The binder covers a patch of heat shock protein 15 where strands and loops meet a helix, a surface that mixes small hydrophobic side chains, exposed backbone and charged groups. The binder is a nanobody, numbered sequentially along its chain, as is the target. Every structure and outcome here is computed, and no binding has been measured.

Target sequence: MSGVRLDKWLWAARFFKTRALAKKAIEGGKVHYDGARAKTSKAVEVGARIRVPQGWDTWEVEVVALSDQRRGAPEARALYRETPESEARRAREAEQRRQANQAMQHPLKRPDKKQRREIKRFMRGE

Starting nanobody: QVQLVESGGGLVQAGGSLRLSCAASGFTVSDNYMHWYRQAPGKEREWVAAINKGDGTTHYADSVKGRFTISRDNAKNTVYLQMNSLKPEDTAVYYCNVYLLLDSGGFRDYWGQGTQVTVSS

In silico complex, binder last:
């Protein structure tokens, strides 16, 4: 198999629910192909690196296989692998979020008079 | 249990040829995309070629198109890389690779130990 368009491959890999959404993301500059802003007509090649939004994250993946069909999630995951750099970046960001949550979860001392007023205001919806 | 063993590397003059082999066990090569990668000292691992599961459609990096040919022998469960018109820039450790779905439901890359190819000018 050869000649799969980028919008179709992204849809088959389940990065986007529809080809129209994939096309819009590409045209909006949210997808990069081998380090450059991608075009929707780009023919995807095995071994290419694609940077693509995935929810709140940005993934960089290497194309492992081609498909022009959208199948289940396991088949879609077989089409690509995340690069080590992308995986490391996402792991660092997740750890930073965890540490920020731990800092916010430290036991608070009994609030002073000013803090009590602010808490009461917040709880009343003011 | 999944194992990939590369062989066939060596020292060759520019313009020469080598044929690499990747003997696979623990899975069927024709059921999977099989890949060759290479890594030169101090550089990132670079994709070189792939052969599709089933029909055997082949894919090549631009840097090797027309010079390298990937093939397989299903009876021997072996993948080959024929490298012709070798250049000093082809000097690297060459790795065979497969990306498999594990029985546990996750995906894993398997790599061989690699075979050194050195092309002298």
């Amino acid at each position: 198999m050869s000649g799969v368009r980028l919008d179709k491959w992204l849809w088959a890999a389940r990065f986007f629910k529809t080809r129209a959404l994939a096309k819009k993301a590409i045209e909006g500059g949210k997808v990069h192909y081998d380090g450059a802003r991608a075009k929707t007509s780009k023919a995807v090649e095995v071994g290419a690196r694609i940077r693509v939004p995935q929810g709140w994250d940005t993934w960089e993946v290497e194309v492992v296989a081609l498909s022009d069909q959208r199948r289940g999630a396991p088949e879609a995951r077989a089409l690509y692998r995340e690069t080590p750099e992308s995986e490391a970046r996402r792991a660092r960001e997740a750890e930073q979020r965890r540490q920020a949550n731990q800092a916010m979860q430290h036991p608070l001392k009994r609030p002073d008079k000013k803090q009590r007023r602010e808490i009461k205001r917040f709880m009343r919806g003011e | 249990q999944v194992q990939l063993v590369e062989s066939g590397g060596g020292l060759v003059q520019a313009g020469g040829s080598l044929r690499l082999s990747c003997a696979a066990s623990g899975f069927t090569v024709s059921d999977n995309y099989m890949h060759w990668y290479r890594q030169a000292p101090g550089k990132e691992r670079e994709w070189v070629a792939a052969i599709n599961k089933g029909d055997g459609t082949t894919h090549y990096a631009d840097s090797v198109k027309g010079r390298f040919t990937i093939s397989r022998d299903n009876a021997k469960n072996t993948v080959y890389l024929q490298m012709n018109s070798l250049k000093p820039e082809d000097t690297a450790v060459y790795y065979c690779n497969v990306y498999l779905l594990l029985d546990s439901g996750g995906f894993r890359d398997y790599w061989g130990q690699g075979t050194q190819v050195t092309v002298s000018s």

At the outset, the nanobody's Trp47 and His59 lie against the target's Val46 loop, and its Tyr33 and His35 meet the target's Ala65 and Val64. Framework Tyr37 hydrogen-bonds to target Glu62 and Arg81, while CDR3 reaches across Arg81 to the helix carrying Arg77 and Ala78. Each step mutates the nanobody and is compared with the baseline, the best design up to that point.

## Step 1: His59→Arg

With His59→Arg in CDR2, predicted binding deteriorates versus the baseline. The histidine rests on target Val46, whereas the arginine variant finds no reliable docking position. A long, charged side chain is probably a poor substitute for a compact ring beside this hydrophobic residue.

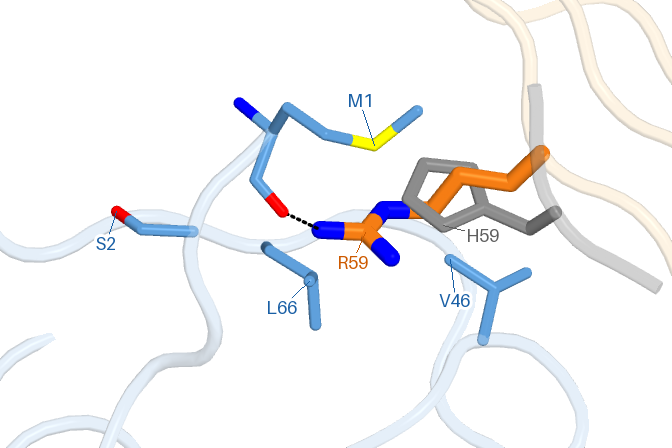
His59→Arg near target Met1, Val46 and Leu66, with the old side chain in gray, the new one in orange and target residues in blue. Dashes in these pictures mark polar contacts in a single prediction; the text goes by what most predictions agree on, which may be fewer bonds.

## Step 2: Tyr33→Gly and Phe107→Ala

When Tyr33→Gly and Phe107→Ala are modeled together, the complex is destabilized. Tyr33 in CDR1 covers target Ala65, and Phe107 in CDR3 lies against target Arg77 and Ala78. Without these rings, no convincing complex forms in the model. Lost packing is a likely cause, though neither mutation can be blamed individually.

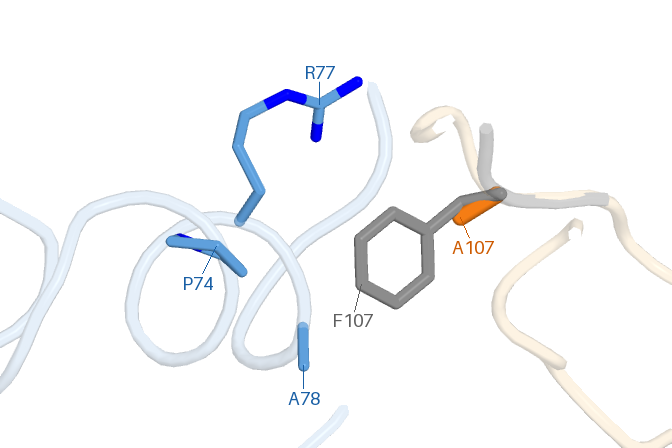
Phe107→Ala beside target Pro74, Arg77 and Ala78, with the variant overlaid on the earlier pose.

## Step 3: Thr57→Pro

The Thr57→Pro variant's predicted affinity is essentially maintained. The CDR2 threonine only grazes target Met1, and proline settles against it more fully. That extra packing at the chain's tip brings no clear benefit, so the baseline keeps threonine.

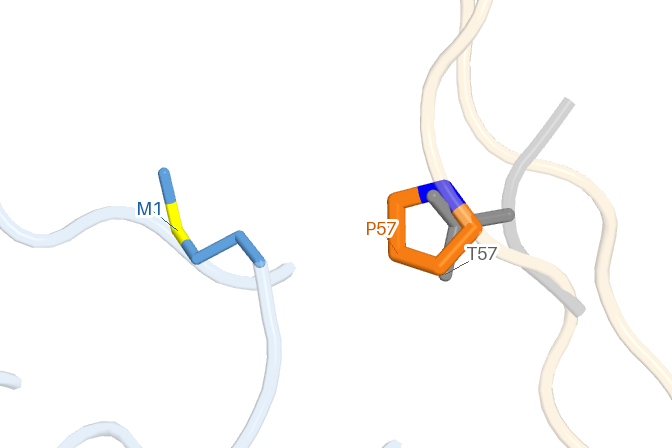
Thr57→Pro next to target Met1.

## Step 4: Asp55→Gly and Phe107→Pro

If Asp55→Gly and Phe107→Pro are tested together, they should come out far ahead of the baseline. Position 55 in CDR2 makes no lasting target contact with either residue, and Pro107 lies on target Arg77 and Ala78 just as phenylalanine did. The new packing appears elsewhere: nanobody Tyr33 reaches target Val46, Tyr99 reaches Ala78, and Leu101 reaches Pro74.

The compact, rigid proline may let CDR3 sit closer to the helix, while glycine may ease a turn in CDR2. Their contributions cannot be separated, and both enter the new baseline.

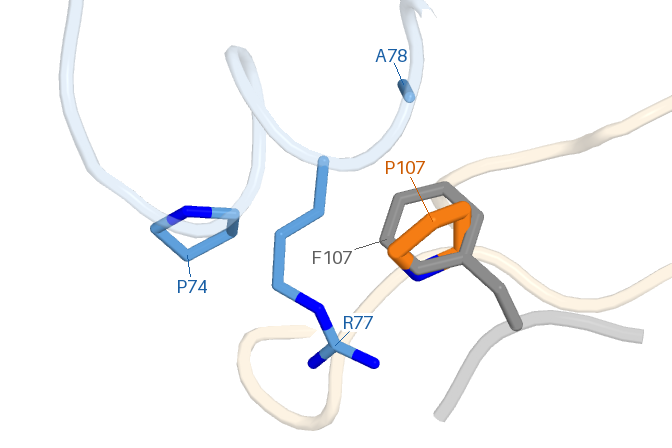
Phe107→Pro beside target Pro74, Arg77 and Ala78.

## Step 5: His59→Val

Benchmarked against the baseline, His59→Val ranks far lower for predicted binding. Valine still touches target Val46, so the contacts do not explain the drop. Since arginine also fared poorly, the site may prefer histidine's flat, polar ring.

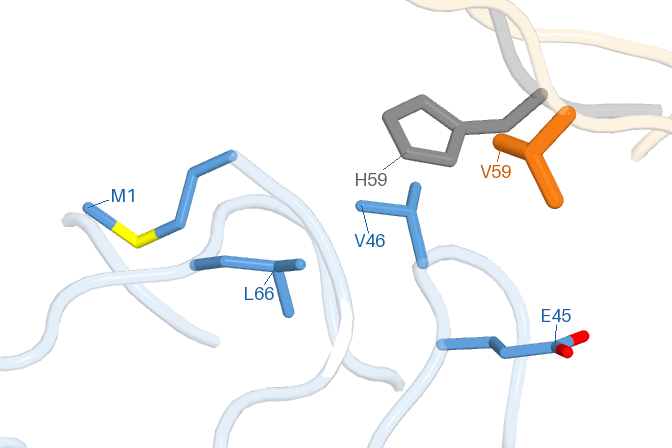
His59→Val near target Met1, Glu45, Val46 and Leu66.

## Step 6: Tyr33→Phe

With Tyr33→Phe, predicted binding deteriorates sharply. In the current baseline, the tyrosine packs against target Val46 and Ala65 and hydrogen-bonds to the backbone of Leu66. Phenylalanine lacks only the hydroxyl, yet the model can no longer place the nanobody with confidence. This suggests that the backbone bond helps fix the ring in position.

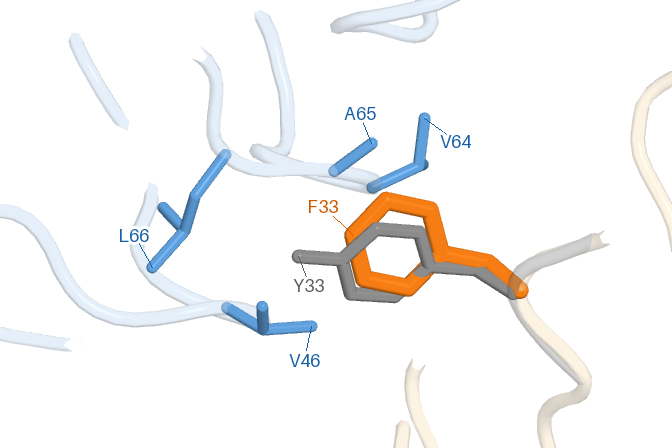
Tyr33→Phe near target Val46, Ala65 and Leu66, with the variant superposed on the earlier pose.

## Step 7: His35→Phe

When His35→Phe is modeled, the complex is strongly destabilized. This CDR1 histidine both rests on target Val64 and hydrogen-bonds to its backbone, and the variant has no dependable binding mode. Phenylalanine is larger and has no ring nitrogen, so it probably crowds the site while leaving a backbone group without a partner.

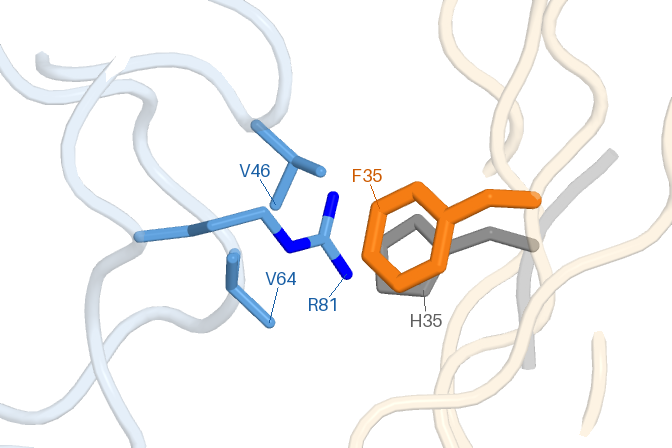
His35→Phe among target Val46, Val64 and Arg81.

## Step 8: Asp109→Gln

The Asp109→Gln variant's computed affinity falls steeply. The CDR3 aspartate lies against target Arg81 and forms a salt bridge with it; with glutamine, the docking becomes uncertain. A longer, neutral amide can still hydrogen-bond, but apparently cannot replace a short carboxylate opposite the arginine.

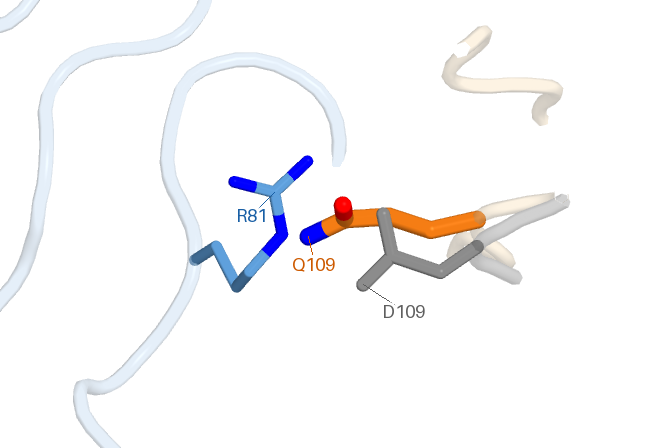
Asp109→Gln opposite target Arg81, with the variant overlaid on the earlier pose.

## Step 9: Ala50→Lys and Ser104→Asp

Tested together, Ala50→Lys and Ser104→Asp should finish far behind the baseline. Ala50 in CDR2 just brushes target Val46, and Ser104 in CDR3 has no persistent target contact. The double mutant yields no trustworthy pose. Forcing lysine into a tight, hydrophobic spot is a plausible cause, but an effect of the aspartate cannot be excluded.

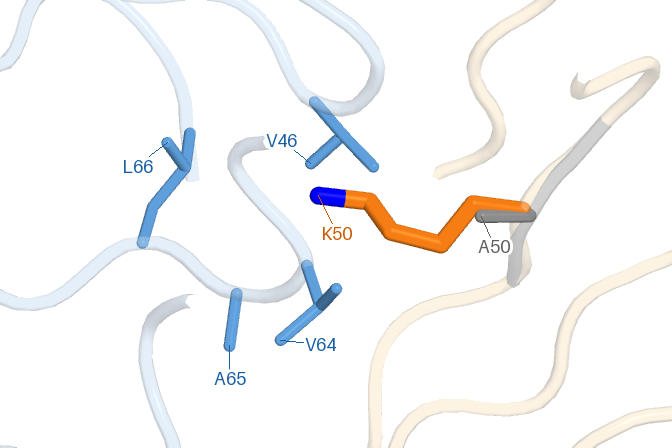
Ala50→Lys near target Val46, Val64, Ala65 and Leu66, with the variant placed on the earlier pose.

## Step 10: Tyr99→Glu

Set against the baseline, Tyr99→Glu ranks lower for predicted binding. This CDR3 tyrosine packs against target Val64, Ala78, Tyr80 and Arg81, and hydrogen-bonds to the Tyr80 backbone. With glutamate, the nanobody docks differently, and the new side chain forms a salt bridge to target Arg97. That pairing seemingly does not repay the loss of a well-seated ring.

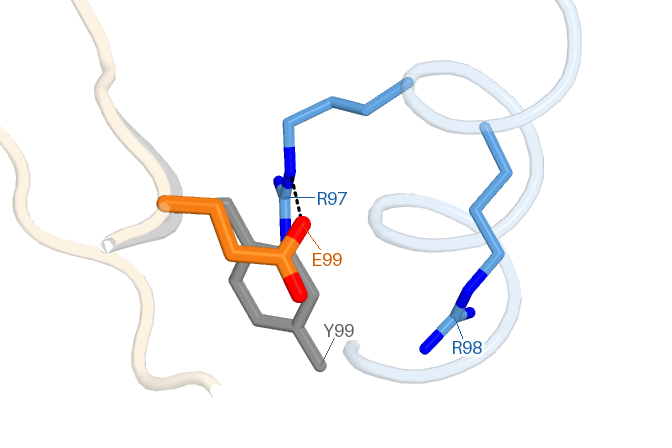
Tyr99→Glu near target Arg97 and Arg98, with the earlier binder laid onto the new pose.

## Step 11: Tyr99→Thr

With Tyr99→Thr, modeled binding weakens greatly, and no credible pose emerges. Threonine keeps a hydroxyl but is probably too short to span target Val64 and Ala78 or reach the Tyr80 backbone. Read alongside glutamate, it suggests that this site needs tyrosine's bulk and reach.

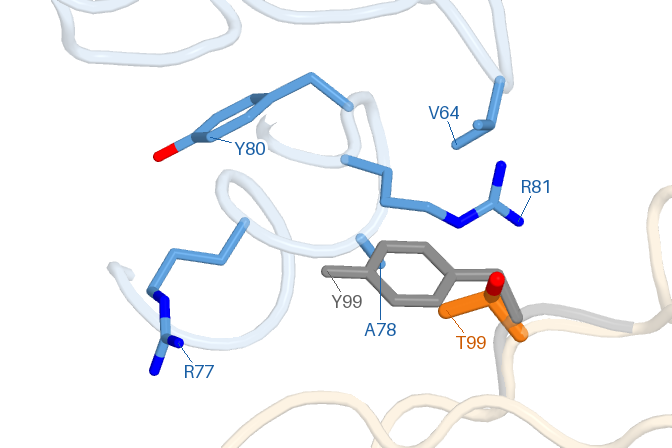
Tyr99→Thr among target Val64, Ala78, Tyr80 and Arg81, with the variant superposed on the earlier pose.

## Step 12: Asn97→Arg

Modeling Asn97→Arg leaves the complex severely destabilized. The asparagine, at the base of CDR3, hydrogen-bonds to target Arg81, whereas the variant cannot be docked reliably. Arginine would put bulk and positive charge where the target's own arginine needs a hydrogen-bond acceptor, which likely explains the result.

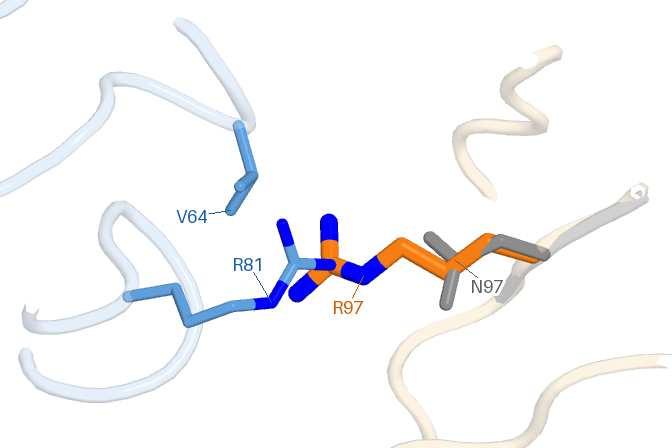
Asn97→Arg near target Val64 and Arg81, with the variant overlaid on the earlier pose.

## Step 13: Tyr33→Arg

The Tyr33→Arg variant's predicted affinity drops heavily, and its placement on the target is unresolved. Arginine has length and hydrogen-bond donors, but its flexible, charged chain probably cannot both cover target Val46 and Ala65 and hold the Leu66 backbone as tyrosine does.

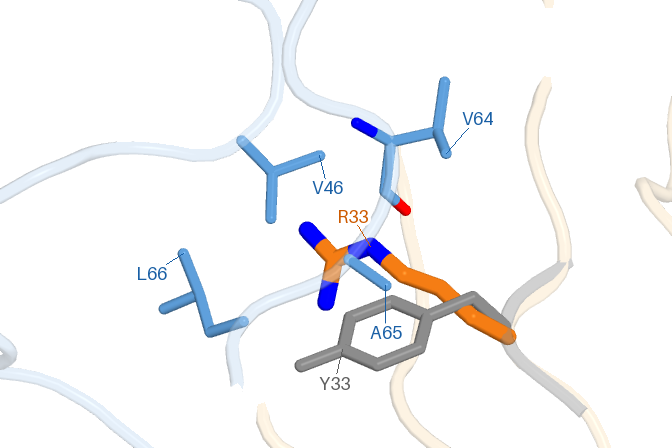
Tyr33→Arg near target Val46, Ala65 and Leu66, with the variant placed on the earlier pose.

## Step 14: Lys53→Pro

If Lys53→Pro is tested, it should come out ahead of the baseline. Neither residue makes sustained contact with the target, so the contacts offer no explanation. Proline may stiffen CDR2 in a useful shape, or removing a positive charge may help against an arginine-rich target. Pro53 is carried forward.

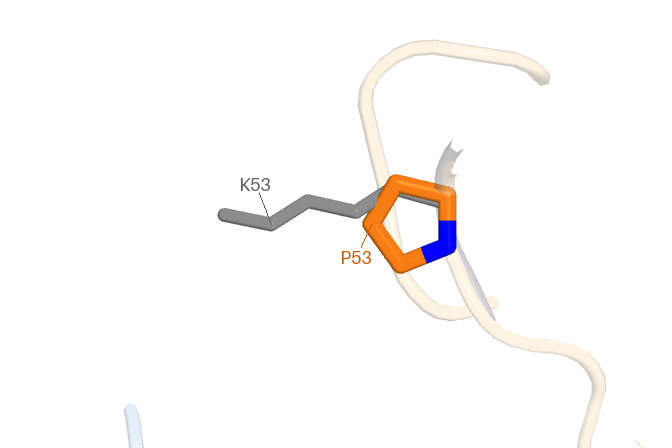
Lys53→Pro, with no target residue close enough to be drawn.

## Step 15: Tyr33→Leu

Compared with the baseline, Tyr33→Leu ranks much lower for computed binding. The pose shifts, and leucine lies against target Val46, Glu62 and Val64, giving up tyrosine's contacts with Ala65 and the Leu66 backbone. Nanobody His35 leaves target Val64 and hydrogen-bonds to Glu62, which loses its bond to nanobody Tyr37. Nanobody Asn52 gains packing and a backbone hydrogen bond at target Val46.

These new contacts apparently do not compensate. The substitutions at position 33 together suggest that the ring and hydroxyl jointly keep the interface in register.

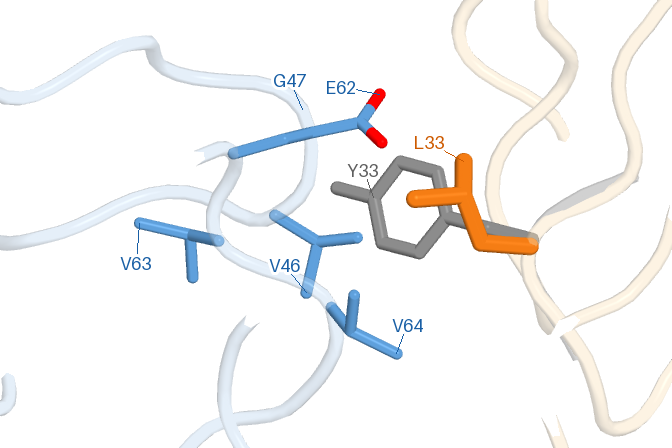
Tyr33→Leu near target Val46, Glu62 and Val64, with the earlier binder laid onto the new pose.

## Step 16: Asn52→Asp

With Asn52→Asp, predicted binding improves over the baseline. The CDR2 asparagine scarcely reaches target Met1, whereas aspartate hydrogen-bonds to its backbone. The side chains are nearly the same shape, so the gain probably comes from the carboxylate, a stronger acceptor that suits the positively charged amino terminus. Asp52 joins the baseline.

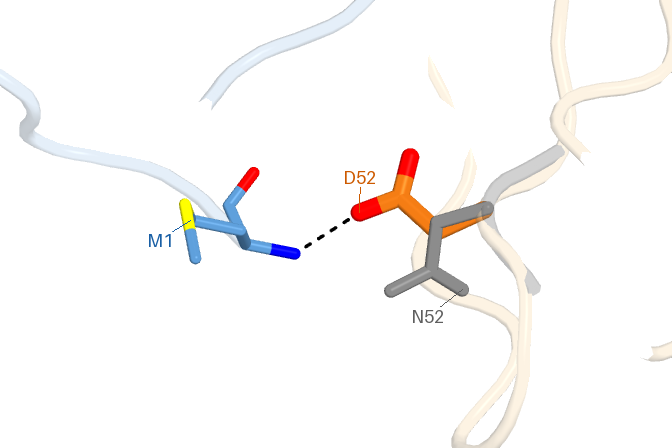
Asn52→Asp next to target Met1.

## Step 17: Asp52→Val

When Asp52→Val is modeled, the complex is greatly destabilized. Valine cannot replace aspartate's hydrogen bond and only skims target Met1. The bond that nanobody Thr57 makes to the Met1 backbone in the baseline also disappears, suggesting that aspartate holds the terminus within its reach. The baseline retains Asp52.

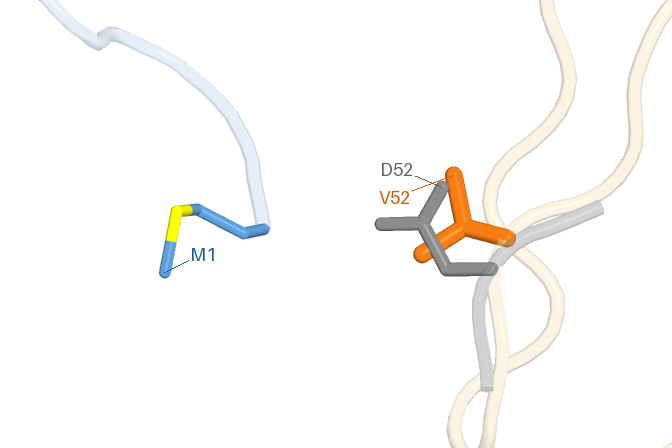
Asp52→Val beside target Met1.

## The resulting design

The best design carries Asn52→Asp, Lys53→Pro, Asp55→Gly and Phe107→Pro. It is predicted to bind far better than the starting nanobody, with a confidently modeled interface.

Final nanobody: QVQLVESGGGLVQAGGSLRLSCAASGFTVSDNYMHWYRQAPGKEREWVAAIDPGGGTTHYADSVKGRFTISRDNAKNTVYLQMNSLKPEDTAVYYCNVYLLLDSGGPRDYWGQGTQVTVSS

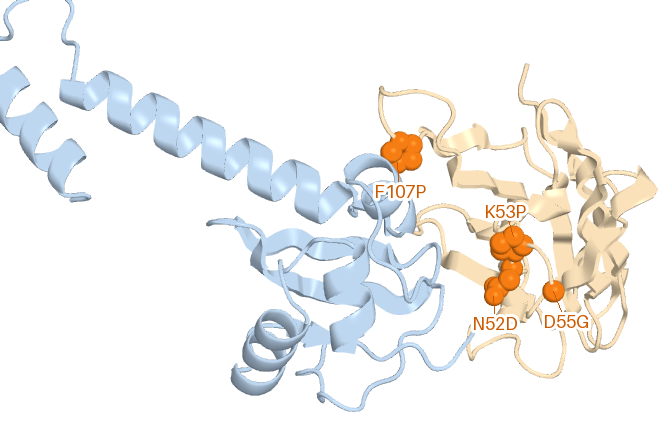
The final complex, with the target in pale blue, the nanobody in pale orange and the side chains that differ from the start as orange spheres.

## What this target wants

The predictions favor rings that pack and also hydrogen-bond to the target's backbone: nanobody Tyr33 at Ala65 and Leu66, His35 at Val64, and Tyr99 between Val64, Ala78 and Tyr80. Target Arg81 is best met by acceptors and negative charge, supplied by nanobody Asn97 and Asp109, along with the untested Tyr37. Beside target Val46, the models prefer histidine at nanobody position 59, with Trp47 packing nearby.

At the edges, they favor a carboxylate at nanobody position 52 for the target's amino terminus, and proline at 53. Pro107 against the target helix is favored together with Gly55, having been tried only as a pair.

The predictions argue against shrinking the key tyrosines, replacing hydrogen-bonding side chains with purely hydrophobic ones, neutralizing nanobody Asp109, or placing long, positive side chains beside target Val46 or Arg81.